# Designing a minibinder for Flowering-promoting factor 1-like protein 3

The target is Flowering-promoting factor 1-like protein 3.

Target sequence: MSGVWIFKNGVVRLETPGDCHVSSTTGHRKVLVHVPSKEVITCYANLEKKLYSLGWERYYDDPQLLQYHKRSTIHLISLPIDFNRFKSIHMYDIVVKNRNEFEVRDM

Starting binder: GMSIEEIREAKKEILKEAKNYEEFLIKMLELLDENAEQFSFKEQKELLKLFYDAADEAEKEMEKEEKNQ

The two are predicted to dock like this:
């Protein structure tokens, strides 16, 4: 892994070793946490692994979206393909659709 | 169940009732979750876009208010 994805103020971005430019300009930082493992979700690759383990599969409908669906339910997860646009609304959507598996925490 | 138009009206009610951004987001997403059985994936995609856009607008309004303090 060449970098670490960080959630700040509902935004997750790639931080590389030695990148000191990440600034926190607000006090409203939110992070998505996978509750069973206690891991902070830092990137889409990390999120996808957790979603796959919960039975979600990729849904291919729109190249500008990152989408998942689950055979056992009727729900759709639909995220912006650009990780810089991943915000707290998307985190809460993941929580609602995966009760007890994720939560949103303040940093 | 609720039609898309009824959901749009419910969004307006939730926007008035919510005390903060987090409550607004959760109530909107719970509304979709409670009614998801009535909607195809295409419709769910459209409703999610509606909710995400509304959240983005709310975030912009909150940022303007914080800067004016």
């Amino acid at each position: 892994m060449s970098g670490v994805w960080i959630f700040k103020n509902g935004v997750v971005r790639l931080e590389t070793p030695g990148d000191c430019h990440v600034s926190s300009t607000t006090g409203h930082r939110k992070v998505l946490v996978h509750v069973p493992s206690k891991e902070v979700i830092t990137c889409y690759a990390n999120l996808e692994k957790k979603l796959y383990s919960l039975g979600w599969e990729r849904y291919y409908d729109d190249p500008q979206l990152l989408q998942y669906h689950k055979r056992s339910t009727i729900h759709l997860i639909s995220l912006p393909i650009d990780f810089n646009r991943f915000k707290s609304i998307h985190m809460y959507d993941i929580v609602v659709k995966n009760r007890n598996e994720f939560e949103v925490r303040d940093m | 169940g609720m039609s898309i138009e009824e959901i749009r009206e419910a969004k307006k009610e939730i926007l008035k009732e919510a005390k903060n951004y987090e409550e607004f987001l959760i109530k909107m997403l719970e509304l979709l979750d409670e009614n998801a059985e009535q909607f195809s994936f295409k419709e769910q995609k459209e409703l999610l876009k509606l909710f995400y856009d509304a959240a983005d607008e709310a975030e912009k309004e909150m940022e303007k208010e914080e800067k004016n303090q």

All structures and binding effects here are computed predictions, not laboratory measurements.

## L48N

Binder L48, in helix 3, only grazes target L76, S78, D93 and K97. Is L48N a good or bad idea for binding?

Result: A bad idea; predicted binding drops. Asparagine hydrogen-bonds to target S78 and the L76 backbone, but binder Q44 loses its own bond to that backbone, suggesting competition. The starting design remains the reference, the best so far.

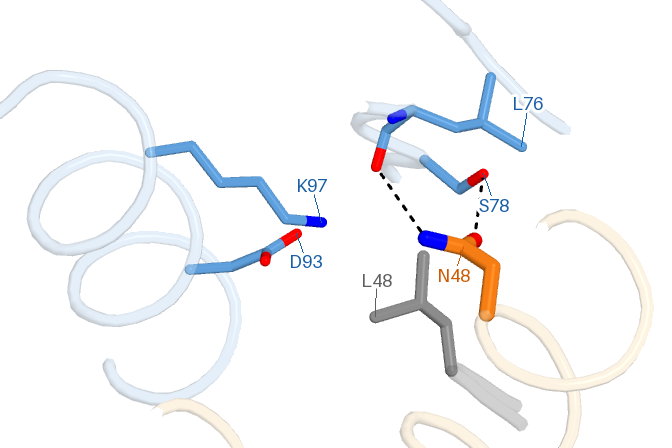
L48N, with the old side chain gray, the new one orange, and target L76, S78, D93 and K97 blue. In every panel, a dashed line is a polar contact in that particular model; the text counts only contacts that most of the models share.

## D33Y and F41Y

Binder D33, in helix 2, hydrogen-bonds to target H75 and touches V96. Binder F41, in helix 3, rests against target Y59, H69 and I74. Do two tyrosines weaken or strengthen binding?

Result: They strengthen predicted binding, and this mutant becomes the reference. In a shifted pose, Y33 lies against target H75, V96 and K97, while Y41 adds target L76 and a hydrogen bond to H69. Either replacement could be responsible.

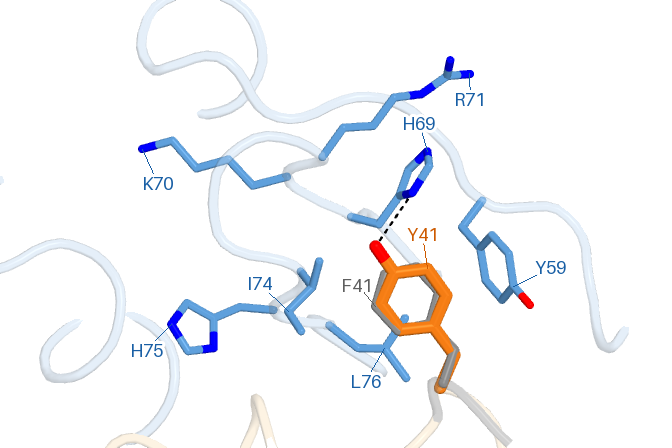
F41Y beside target Y59, H69, I74 and L76.

## E22S, E37K, Y41E and Y52F

Binder E22 hydrogen-bonds to target Y92, Y41 to target H69, and Y52 to target D93 and the S78 backbone; E37 touches target I74. Can a mutant replacing all four out-bind the reference?

Result: No, it is predicted to fall far short. No reliable pose emerges, so contacts cannot explain the drop, though removing several hydrogen-bonding groups may contribute.

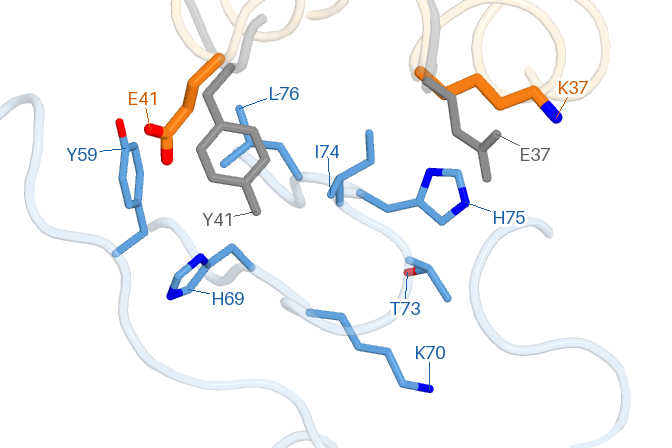
Y41E and E37K, laid onto the earlier pose, near target Y59, H69 and I74.

## Y41M

Binder Y41 sits among target Y59, H69, I74 and L76. Does Y41M raise, lower or preserve binding?

Result: It preserves predicted binding, and the reference keeps tyrosine. Methionine still meets target Y59, H69 and L76, suggesting that hydrophobic contact matters more here than the hydrogen bond.

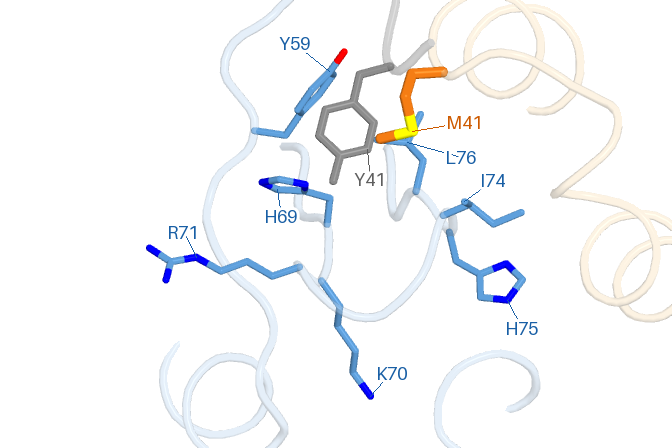
Y41M beside target Y59, H69, I74 and L76.

## A55L

Binder A55, in helix 3, rests against target I89. Would A55L help or hurt the interaction?

Result: Hurt, according to the prediction. Leucine only brushes target I89, and binder V-shaped packing aside, L29, Q44 and K45 each lose a contact. A larger side chain may disturb how the helices sit.

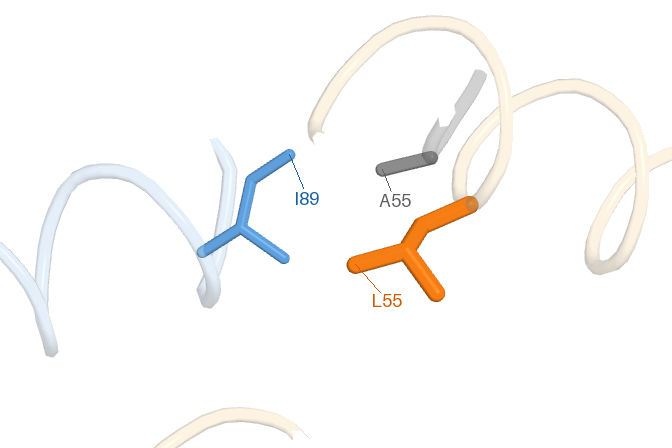
A55L beside target I89.

## A36L and Y52M

Binder A36, in helix 2, grazes target H75. Binder Y52, in helix 3, touches target I89 and H90 while bonding to S78 and D93. Do these replacements impair binding?

Result: Yes, predicted binding is impaired. The pose shifts and L36 reaches target H75 and K97, but M52 keeps only target I89. Losing the ring and its hydrogen bonds is a plausible cause, though not an isolated one.

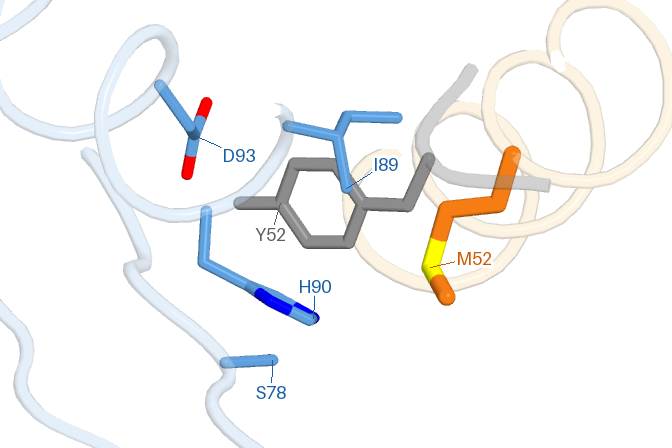
Y52M beside target S78, I89, H90 and D93.

## E30R

Binder E30, in helix 2, leans on target V96. Is reversing its charge with E30R a good or bad idea?

Result: Neither, really. Predicted binding holds steady, and E30 stays. Arginine keeps the same contact, probably through its carbon chain, whatever the charge at the tip.

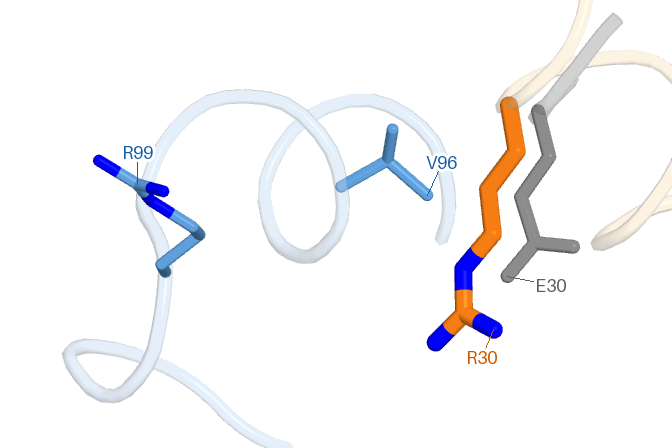
E30R beside target V96 and R99.

## Y41M and K45H

Binder Y41 sits against the patch around target H69. Binder K45, a turn along helix 3, forms salt bridges with target D61 and D62 and touches L65. Does replacing both weaken or strengthen binding?

Result: It greatly weakens predicted binding. The pose shifts, and H45 retains only target L65. Since Y41M alone is tolerated, K45H is the likely cause: shorter, mostly uncharged histidine is a poor partner for two aspartates.

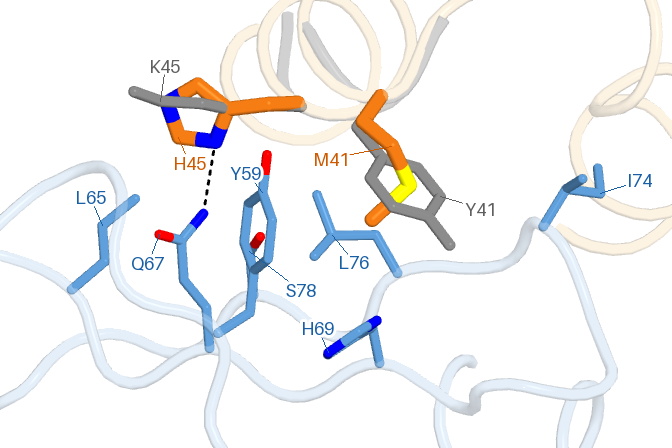
Y41M and K45H near target Y59, L65, H69 and L76, with the old binder laid onto the new pose.

## L25A, I26V, L29V and Y52W

In helix 2, binder L25, I26 and L29 gather around target Y92, with the leucines also touching target I89. Binder Y52 bonds to target S78 and D93. Can this mutant out-bind the reference?

Result: Yes, it is predicted to, and it becomes the reference. In a shifted pose, W52 trades the hydrogen bonds for contact with target L65, S78, L79 and P80, keeping I89 and H90. The smaller helix 2 residues keep their partners, and V26 adds target W5 and F7. The broad tryptophan ring may help, but its share is not isolated.

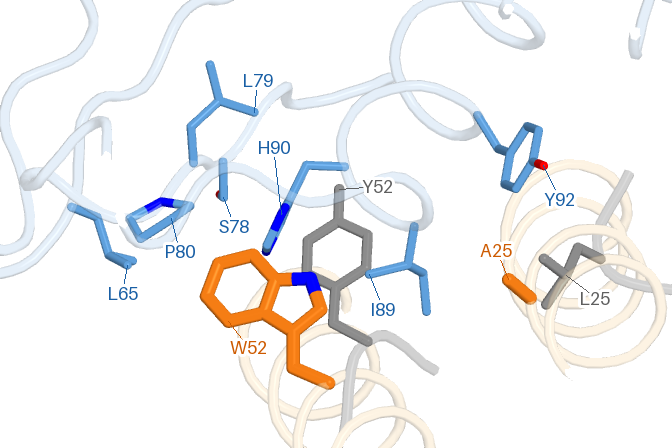
Y52W and L25A near target L65, P80, I89, H90 and Y92.

## A36R, E37K, L48F and E59W

Binder A36 grazes target I74 and H75, E37 touches target I74, L48 meets target S78, and E59 forms a salt bridge with target K87. Does replacing them raise, lower or preserve binding?

Result: It lowers predicted binding. R36 bonds to target H75 and F48 reaches target I89, H90 and D93, but K37 and W59 find no steady partner. Binder K49 also loses its salt bridge to target D62, so lost charge pairs may outweigh the gains.

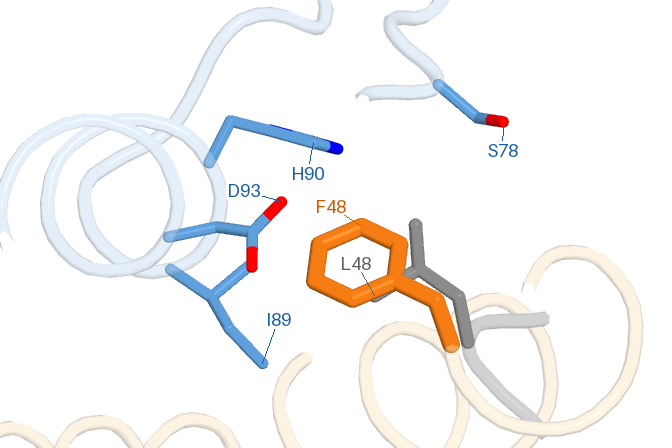
L48F beside target S78, I89, H90 and D93.

## E34D

Binder E34, in helix 2, touches target M1. Would E34D help or hurt?

Result: Neither, really; modelled binding is similar, and E34 stays. The shorter aspartate only skims target M1 and S2, suggesting that this contact matters little.

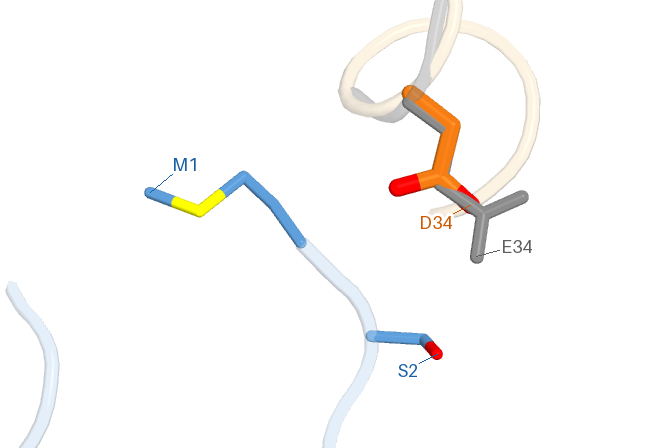
E34D beside target M1 and S2.

## A25L

Binder A25 touches target I89 and Y92. Does restoring leucine with A25L impair binding?

Result: No, it improves predicted binding, giving a new reference. Leucine keeps both partners and adds target S88, probably burying more surface. The earlier gain therefore likely comes despite L25A.

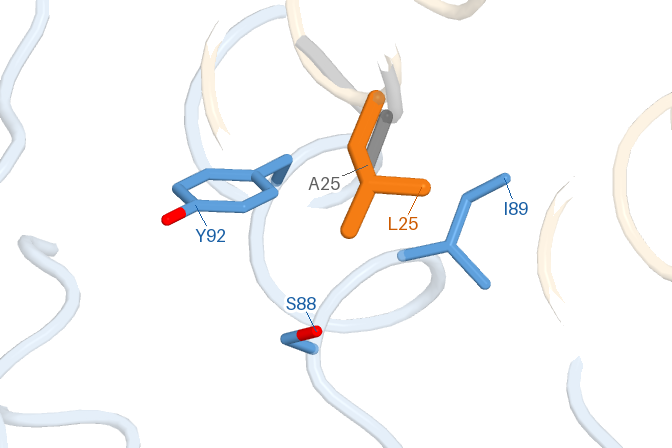
A25L beside target S88, I89 and Y92.

## E37L and A55F

Binder E37 now only brushes target I74, and binder A55 hardly reaches target I89. Are E37L and A55F a good or bad idea?

Result: A bad idea; predicted binding drops sharply. Both new side chains contact those partners, but the pose shifts, binder L25 leaves target S88, and binder K49 loses target D62 and L65. Bulk at position 55 is suspect, as with A55L, though E37L may contribute.

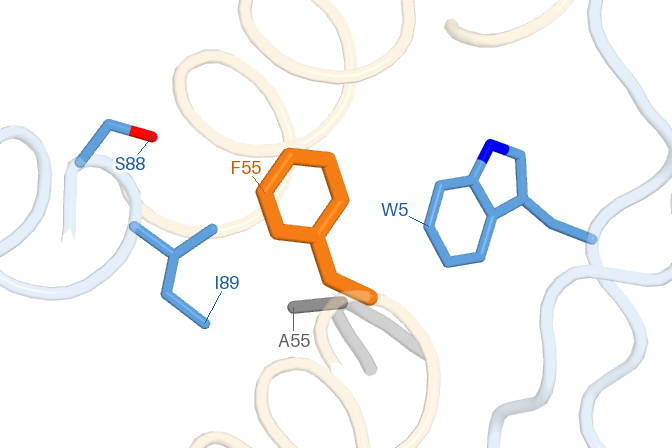
A55F near target W5, S88 and I89, with the old binder laid onto the new pose.

## E37Y, W52Y, D56Y and E66Q

Binder E37 grazes target I74, W52 covers the patch around target P80, D56 forms a salt bridge with target K87, and E66 has no steady partner. Do these replacements weaken or strengthen binding?

Result: Neither; predicted binding is steady, and the reference stands. The pose shifts and binder positions 49 and 56 lose their salt bridges, while Y52 regains hydrogen bonds to target S78 and D93, which may compensate.

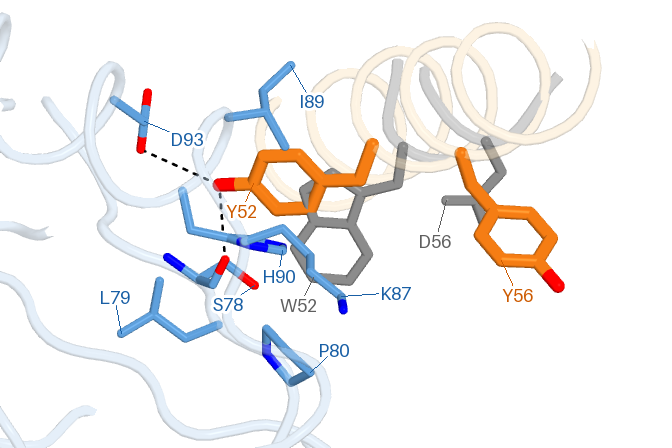
W52Y and D56Y near target S78, K87, H90 and D93.

## Y33H

Binder Y33 lies against target H75, V96 and K97. Can Y33H out-bind the reference?

Result: No, it ties in the prediction, and Y33 stays. In a shifted pose, histidine keeps those partners and hydrogen-bonds to target H75. A smaller ring seems sufficient.

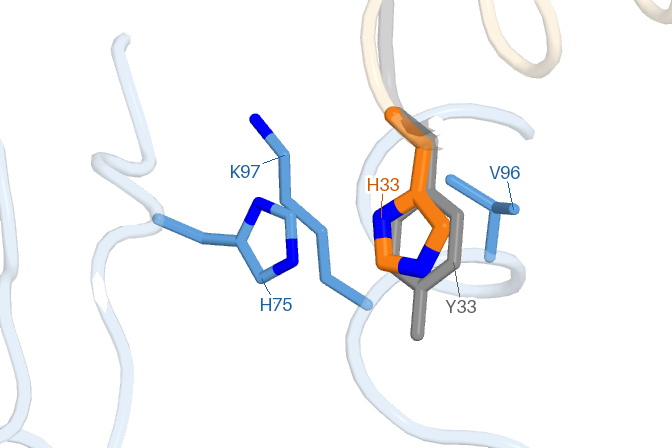
Y33H near target H75, V96 and K97, with the old binder laid onto the new pose.

## Y33A, A55T, E59I and E66Q

Binder Y33 covers target H75, V96 and K97. Binder A55 and E59 skim target I89 and K87 respectively, and binder E66 makes no lasting contact. Does replacing them impair binding?

Result: Yes, predicted binding is severely impaired. A33 offers only a backbone hydrogen bond to target H75, T55 and I59 gain nothing, and binder D56 loses its salt bridge. The missing ring is one plausible cause, and branched threonine another.

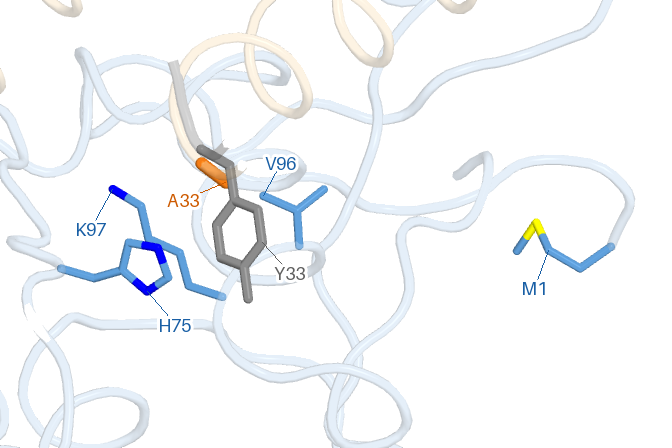
Y33A near target H75, V96 and K97.

## V26I

Binder V26 touches target Y92. Does V26I raise, lower or preserve binding?

Result: It preserves predicted binding, and V26 stays. Isoleucine meets the same ring, so its extra carbon apparently adds little.

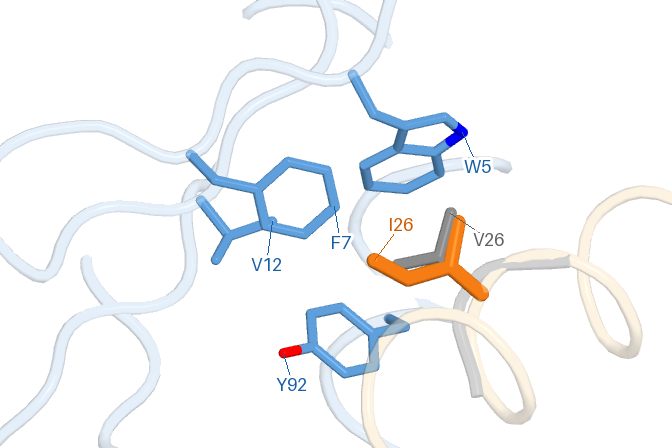
V26I near target W5, F7, V12 and Y92.

## What does this target want from a binder?

The best design carries I26V, L29V, D33Y, F41Y and Y52W. It is predicted to bind far better than the start, with a confidently modelled interface.

Final binder: GMSIEEIREAKKEILKEAKNYEEFLVKMVELLYENAEQFSYKEQKELLKLFWDAADEAEKEMEKEEKNQ

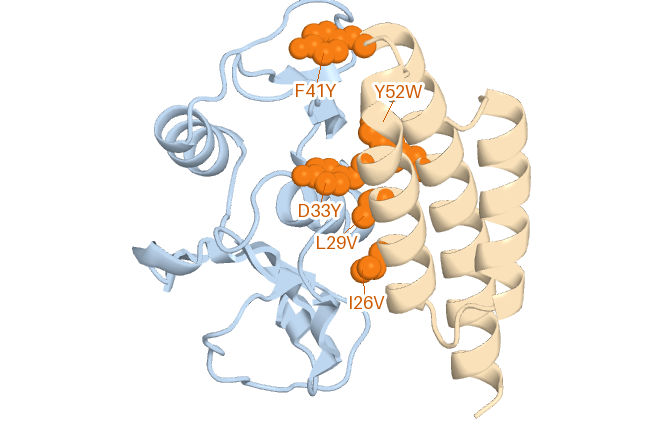
The final complex, with the target pale blue, the binder pale orange, and side chains that differ from the start as orange spheres.

On binder helix 2, the predictions favor leucine at 25 against target S88, I89 and Y92, modest hydrophobic residues at 26 and 29, and a tyrosine or histidine ring at 33 against target H75, V96 and K97.

On helix 3, they favor tyrosine or methionine at 41, and tryptophan or possibly tyrosine at 52. Binder Q44 bonds to the target backbone, K45 and K49 face the target's acidic D61 and D62 loop, and binder D56 pairs with target K87.

The predictions argue against asparagine at 48, enlarging A55, and probably giving up K45 or the rings at 33 and 52. New local contacts often fail to help when established ones are lost elsewhere.